User: A glutamate, the last of three in a row, sits beside a phenylalanine on a helix of my target, a bacterial HTH cro/C1-type domain-containing protein. How does a nanobody fare against it?

Target: MPKKNESIPLEHPGIFLEEEFLKPSNITAYRLAKDIGVTPMRISEILRGKRRISANTGLRLAKYFGMSEGYFIRLQAQYDMDKEKETLGKEIQEIKTISLTG

Starting nanobody: DVQLVESGGGLVNPGGSLRLSCAASGRTSSIGTVGWFRQAPGKEREFVVAISKNGRIFDAVSLEGRFTISRDNAKNTVYLQINSLRPEDTAVYYCASNGKKRRGFQSLRRDADYWGQGTLVTVSS

Here is the predicted structure of the unmutated complex.
């Protein structure tokens, strides 16, 4: 039987942003939105998992928190990929890699 | 108490690679996020990269993909692979960690609970 304990649970980027960036810094969603120049609704929706982190928002967040430029964009991309792998299952595994011999 | 010990530093030529290790001992079950910092001569210590217990990675603005962090929880060891080394990477590299109280990455960046003694990386020109 496959070992269930080998996978790490997926964490939505918004939960990660709140738990690892906002709470430790004592920064509210409202203050974050104001400081990076986006609407409070956009931040709120990201934190609740209702909105993806776009490239625009990701660049602003990275600058604000002193992270690498693509950090939040890559975080979102990795989540999207891992989530899709959970739901796609067998279909991806059944695609044969093209043979390029020449 | 938690003790962190770095190793793997040394002298390398530009373009070379090094693998640094941060071994934890003591109450290691209380270790959460582990990070690497560096301090070049005459400069302030700066954050490089960190990894959470669940494998989530935090990286700084100037890494350009040259630094790769990994974690072996069974061995209580965090590794930092540094590739394409440049003279400006010359620094003492420190590992640091917060306890389980989940202060998260920002707390680690501001005020880590535990620090190692450091390992020197010198990149010749």
């Amino acid at each position: 039987m496959p070992k269930k304990n080998e996978s790490i649970p997926l964490e939505h980027p918004g939960i990660f942003l709140e738990e690892e960036f906002l709470k430790p810094s004592n920064i509210t969603a409202y203050r974050l939105a104001k400081d990076i120049g986006v609407t409070p609704m956009r931040i709120s929706e990201i934190l609740r998992g209702k909105r993806r982190i776009s490239a625009n928002t990701g660049l602003r967040l990275a600058k604000y928190f002193g992270m690498s430029e693509g950090y939040f964009i890559r975080l979102q991309a990795q989540y999207d990929m891992d989530k899709e792998k959970e739901t796609l299952g067998k279909e991806i595994q059944e695609i044969k890699t093209i043979s390029l011999t020449g | 108490d938690v003790q962190l010990v770095e190793s793997g530093g040394g002298l390398v030529n530009p373009g070379g690679s090094l693998r640094l290790s941060c071994a934890a001992s003591g109450r290691t079950s209380s270790i959460g996020t582990v990070g690497w910092f560096r301090q070049a001569p005459g400069k302030e210590r700066e954050f490089v990269v960190a990894i959470s217990k669940n494998g989530r990675i935090f990286d700084a603005v100037s890494l350009e993909g040259r630094f790769t962090i990994s974690r072996d929880n069974a061995k209580n060891t965090v590794y930092l692979q540094i590739n394409s080394l440049r003279p400006e990477d010359t620094a003492v590299y420190y590992c640091a960690s917060n306890g389980k109280k989940r202060r998260g990455f920002q707390s680690l960046r501001r005020d880590a609970d535990y620090w190692g003694q450091g390992t020197l990386v010198t990149v010749s020109s």

Reply: The starting nanobody has no dependable pose. All structures and binding effects here are computed, not measured. Numbering runs sequentially along each chain, and mutations are always in the binder.

User: What about I57V and D59E in CDR2, with G104S and F105Y in CDR3?

Reply: The mutant comes out behind in the prediction. Neither design settles on the target, so no contacts explain why.

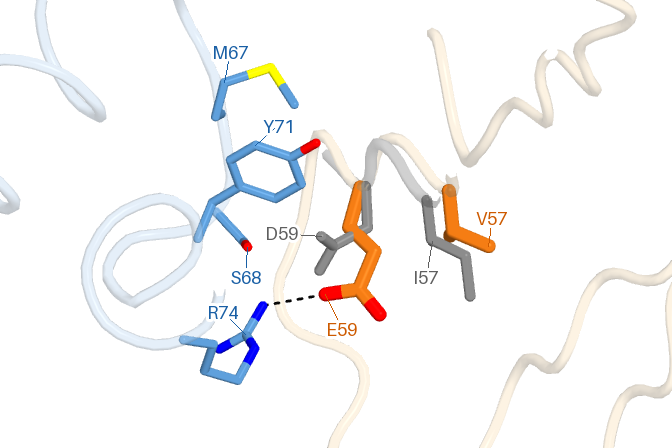
D59E and I57V near target Met67, Ser68, Tyr71 and Arg74, with old side chains gray, new ones orange and target residues blue. These views use one predicted model apiece and draw its polar contacts as dashes; the text goes by what most predictions agree on, which may be fewer bonds.

User: And K101T with Q106M, both in CDR3?

Reply: A predicted gain, making this the best design so far. A pose emerges in which Met106 rests against target Phe21, Pro24 and Phe65 and forms a backbone-to-backbone hydrogen bond with Glu20. Thr101 makes no lasting contact. Methionine plausibly suits this nonpolar patch better than polar glutamine, though neither mutation is isolated.

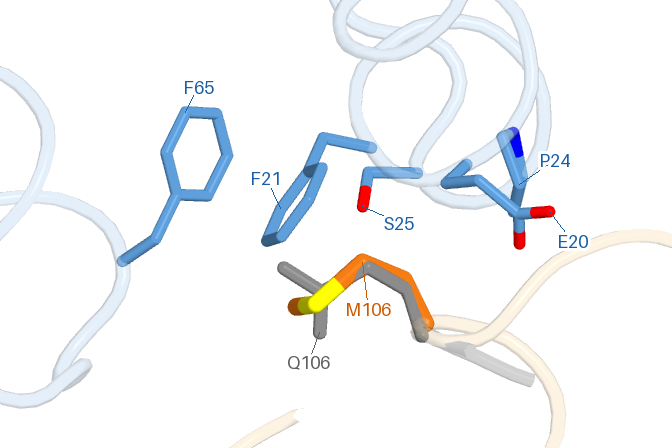
Q106M beside target Glu20, Phe21, Pro24 and Phe65.

User: Building on that, D59T and M106L?

Reply: The modelled interface deteriorates sharply, leaving no reliable pose. Binder Asp59, in CDR2, normally hydrogen-bonds with target Ser68 and forms a salt bridge with Arg74. Threonine lacks that charge, and branched leucine may fit the nonpolar patch less well than flexible methionine.

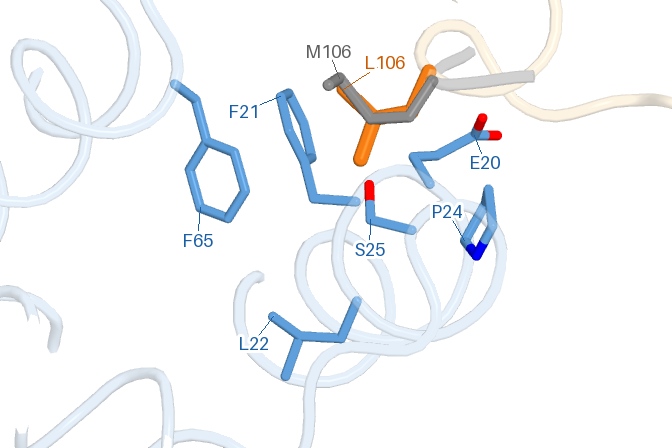
M106L, overlaid on the earlier pose, near target Phe21, Pro24 and Phe65.

User: F105I and S107A in CDR3?

Reply: The pair is predicted to be harmless but no help, so it is not kept. Ile105 retains target Phe21 and hydrogen bonding to Glu20, though not the backbone-to-backbone bond, and trades packing on Met67 for Glu20. Position 107 still just grazes Pro24. Binder Val61 picks up Met67, while Met106 loses Pro24 and its bond to Glu20.

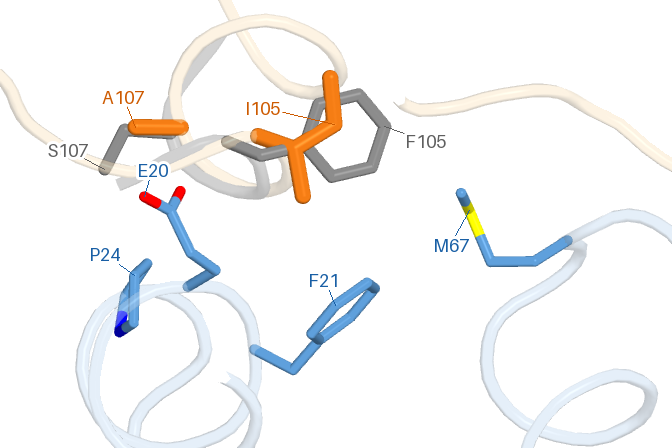
F105I and S107A near target Glu20, Phe21, Pro24 and Met67.

User: I57L, D59T, F105V and R109L?

Reply: A large predicted loss, with no convincing placement. In the best design so far, Ile57's backbone bonds to target Tyr71, Phe105 lies against Phe21 and Met67, and Arg109 in CDR3 bonds to the backbone of Phe65 and Gly66. Smaller valine may cover less surface, and Asp59's charge is gone again.

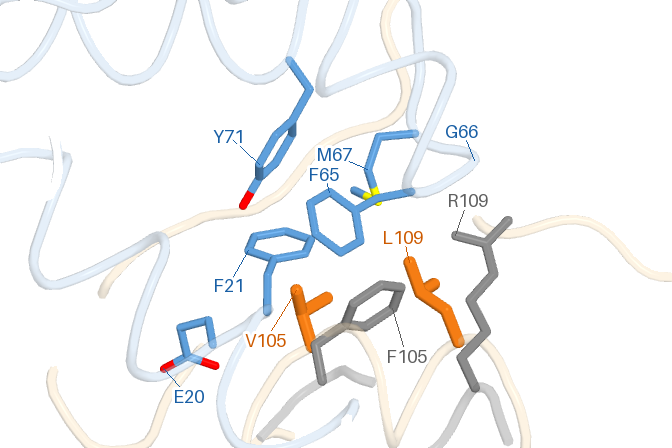
F105V and R109L near target Phe21, Phe65, Gly66 and Met67.

User: R56W and D59V, both in CDR2?

Reply: This is expected to reduce affinity greatly, and the pose becomes uncertain. Binder Arg56 lies along target Phe16 and Leu75, where rigid tryptophan may not fit. Valine cannot reproduce Asp59's salt bridge.

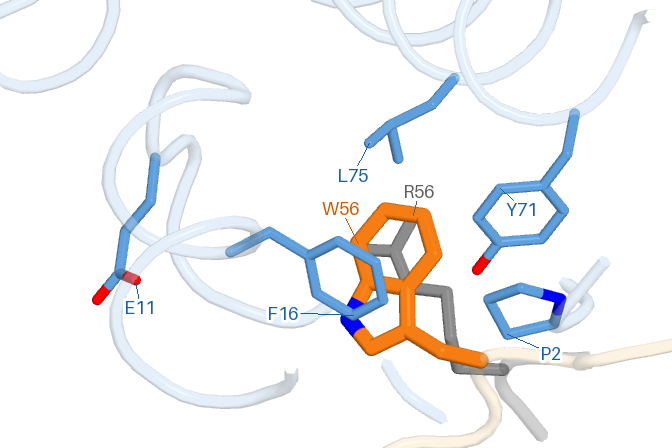
R56W near target Phe16, Tyr71 and Leu75.

User: F105V with R110L?

Reply: The prediction puts it behind, without a trustworthy pose. Valine shrinks the side chain facing target Phe21 and Met67, and leucine lacks the polar tip of Arg110, a CDR3 residue that hydrogen-bonds to Pro24's backbone. Either could be responsible.

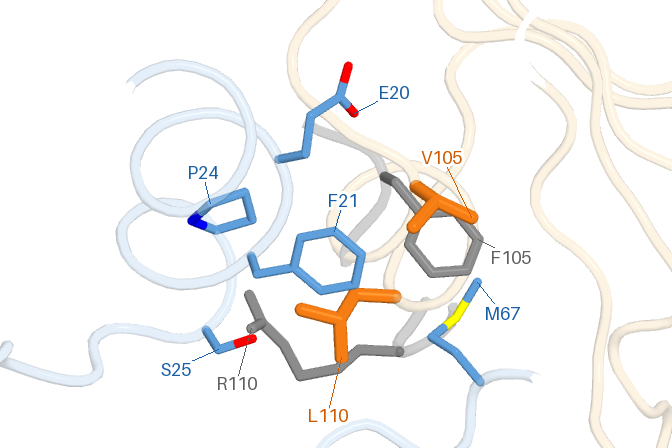
F105V and R110L near target Phe21, Pro24, Ser25 and Met67.

User: R56W, F58Y, F105L and S107K?

Reply: Together they are predicted to be very harmful, and no clear pose remains. Binder Phe58, in CDR2, nestles among target Phe16, Glu20, Phe21 and Met67, a largely nonpolar setting where tyrosine's hydroxyl may be unwelcome. The other three mutations prevent assigning blame.

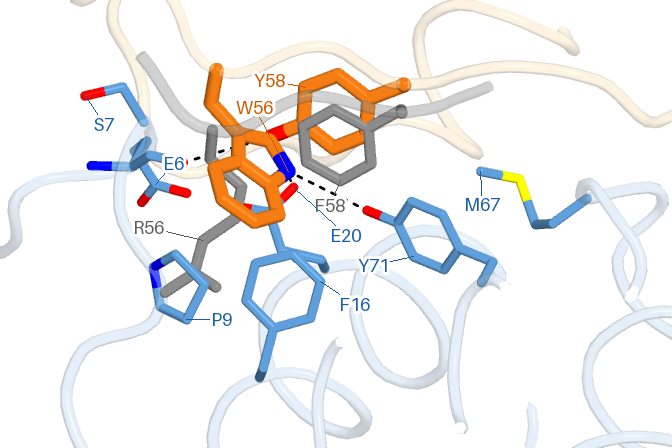
R56W and F58Y near target Phe16, Glu20, Met67 and Tyr71.

User: R56L, I57L, S107H and R109M?

Reply: The modelled interface deteriorates and loses definition. Two arginines go, one lying on target Phe16 and Leu75, the other bonding to the Phe65 and Gly66 backbone. Their reach or charge may matter in this design.

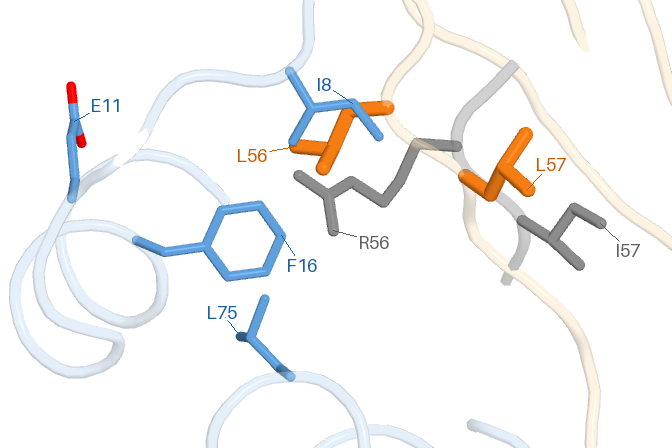
R56L and I57L near target Glu11, Phe16 and Leu75.

User: R56L, D59H, G104F and R110N?

Reply: The mutant falls far behind in the prediction, with no settled pose. Histidine offers target Arg74 no negative charge. Binder Gly104 skims Glu19, Glu20 and Pro24, perhaps leaving too little room for a ring.

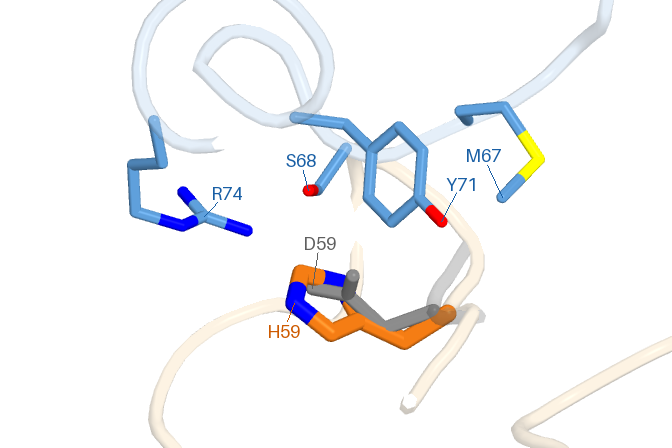
D59H, overlaid on the earlier pose, near target Ser68 and Arg74.

User: F58W and S107G?

Reply: A heavy predicted loss, and the placement is unreliable. Since Ser107 hardly meets target Pro24, tryptophan crowding the space by Phe16, Phe21 and Met67 is the likelier cause, though glycine could also loosen CDR3.

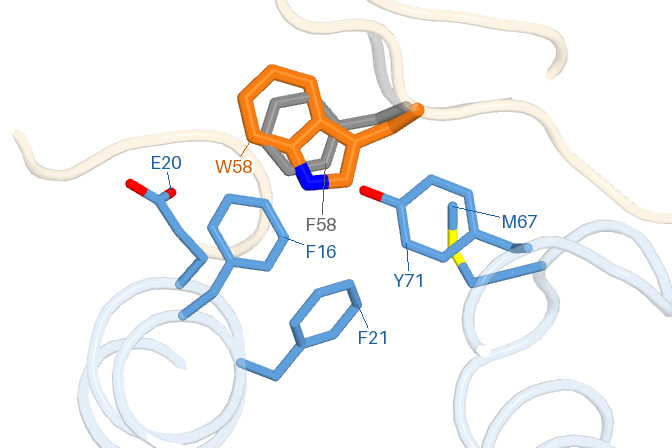
F58W among target Phe16, Glu20, Phe21 and Met67.

User: F58Y, D59T, G104S and F105Y?

Reply: These are expected to reduce affinity markedly, and no firm pose is found. Both binder rings facing target Phe21 and Met67 acquire hydroxyls, which can be costly to bury, and the charge pairing with Arg74 disappears.

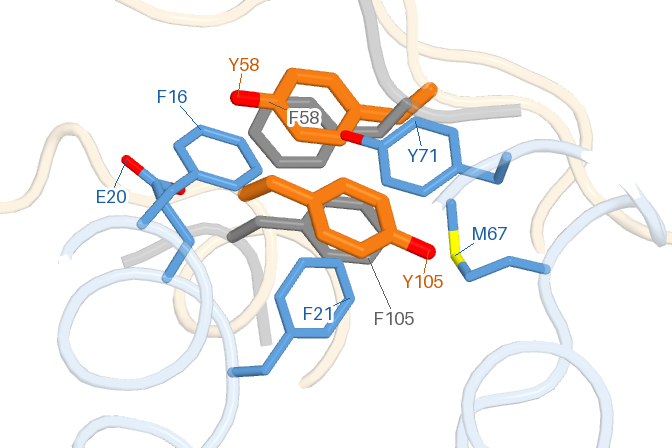
F58Y and F105Y near target Phe16, Phe21 and Met67.

User: F58Y with D59E?

Reply: The pair is predicted to be harmful, leaving the pose in doubt. Glutamate keeps the charge but is longer, so it may not engage target Ser68 and Arg74 as aspartate does. Tyrosine's hydroxyl could equally be the problem.

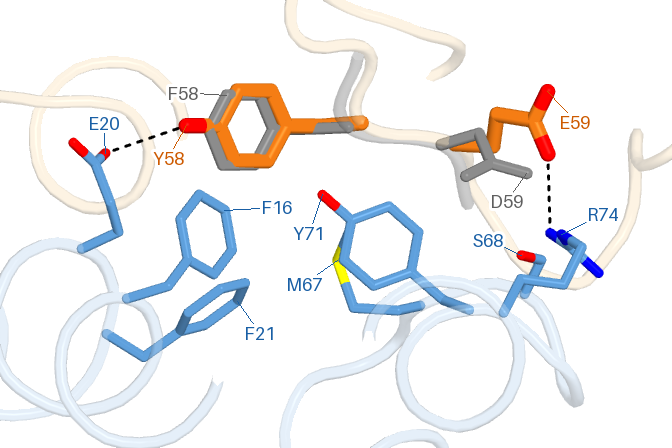
F58Y and D59E near target Phe16, Met67, Ser68 and Arg74.

User: I57L, F58G, G104P and F105G?

Reply: The modelled interface deteriorates badly, with no credible pose. The glycines remove both rings that cover target Phe21 and Met67, and proline may distort the CDR3 backbone just before it bonds to Glu20.

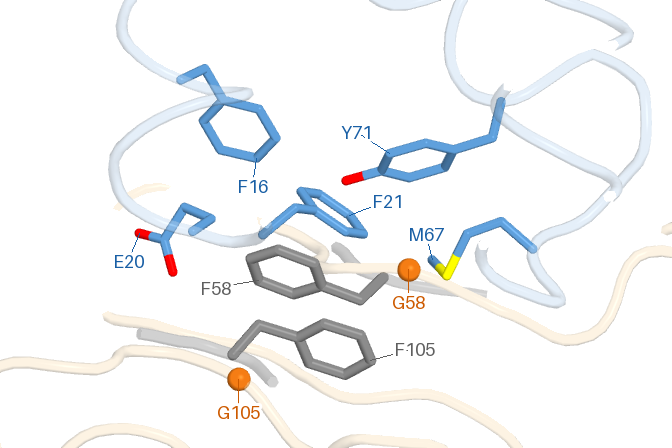
F58G and F105G, overlaid on the earlier pose, near target Phe16, Phe21 and Met67.

User: D59I and G104P?

Reply: This comes out well behind in the prediction and cannot be placed reliably. Isoleucine has no polar group for target Ser68 or Arg74, and proline restricts a previously flexible position beside Glu20.

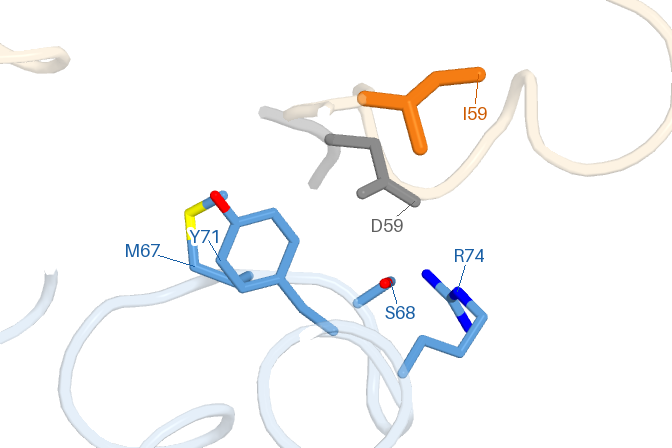
D59I near target Ser68 and Arg74.

User: F105I, R109I, R110L and D111G, all in CDR3?

Reply: A large predicted gain, and this becomes the best design so far. Ile105 preserves the backbone bonding to target Glu20 and sits against Glu20 and Phe21. Leu110 exchanges arginine's bond to Pro24 for packing on Ser25. Ile109 gives up the bonds to Phe65 and Gly66 and only brushes Met67, while position 111 still has no stable contact.

Elsewhere, binder Val61 gains Met67 and Met106 gains Ser25, while Ile57 loses its bond to Tyr71 and Phe58 leaves Phe21. A less charged loop may settle better here, but no single mutation earns the credit: F105I also appears in a neutral mutant, and R110L in a losing one.

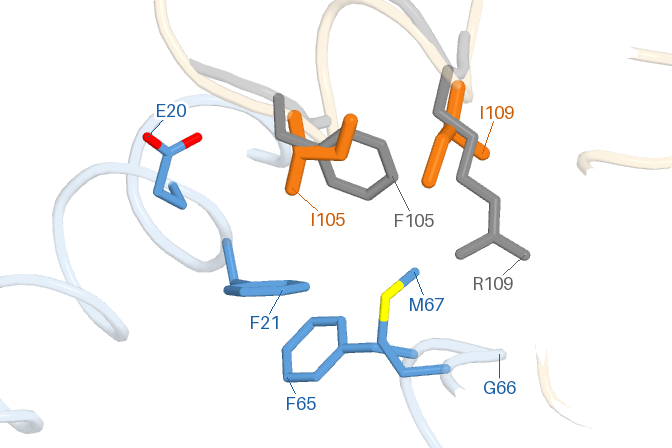
F105I and R109I near target Glu20, Phe21, Phe65 and Met67.

User: On that design, R56Y, F58L, G104D and L110G?

Reply: The set is expected to reduce affinity substantially, and the pose is no longer dependable. Leucine removes the ring lying on target Phe16, Glu20 and Tyr71, tyrosine alters the neighboring Phe16 contact, and glycine drops the side chain meeting Ser25. Asp104 may also be repelled by Glu19 and Glu20.

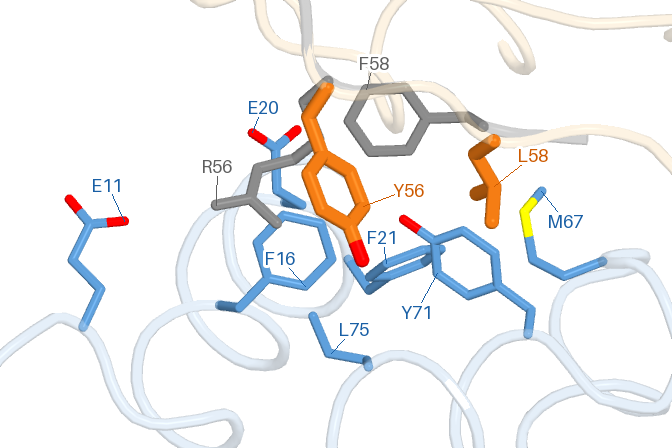
R56Y and F58L, overlaid on the earlier pose, near target Phe16, Glu20 and Tyr71.

User: Which design is best overall?

Reply: The one carrying K101T, Q106M, F105I, R109I, R110L and D111G. It is far ahead of the start in the prediction, with a moderately confident interface.

Its sequence: DVQLVESGGGLVNPGGSLRLSCAASGRTSSIGTVGWFRQAPGKEREFVVAISKNGRIFDAVSLEGRFTISRDNAKNTVYLQINSLRPEDTAVYYCASNGKTRRGIMSLILGADYWGQGTLVTVSS

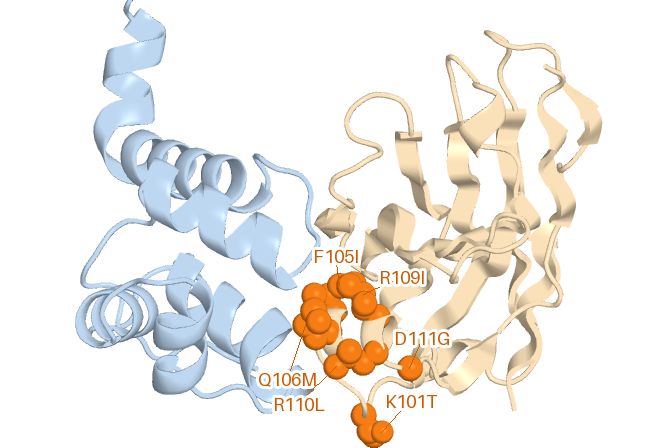
The whole final complex, with the target pale blue, the binder pale orange and side chains that differ from the start as orange spheres.

User: What does this target want from a binder?

Reply: The predictions favor nonpolar CDR3 side chains along the helix bearing target Glu20: isoleucine at 105 against Phe21, methionine at 106 against Phe21, Ser25 and Phe65, and leucine at 110 against Ser25. The backbones of 105 and 106 hydrogen-bond to Glu20.

In CDR2, they favor Arg56 and Phe58 against target Phe16, and Asp59 pairing with Ser68 and Arg74. From the framework, Glu64 also forms a salt bridge with Arg74, while Phe47 and Val61 cover Met67.

They argue against replacing binder Arg56, Phe58, Asp59 or Gly104, and against valine or glycine at 105. Those mutations always come with others, so each warning is an inference.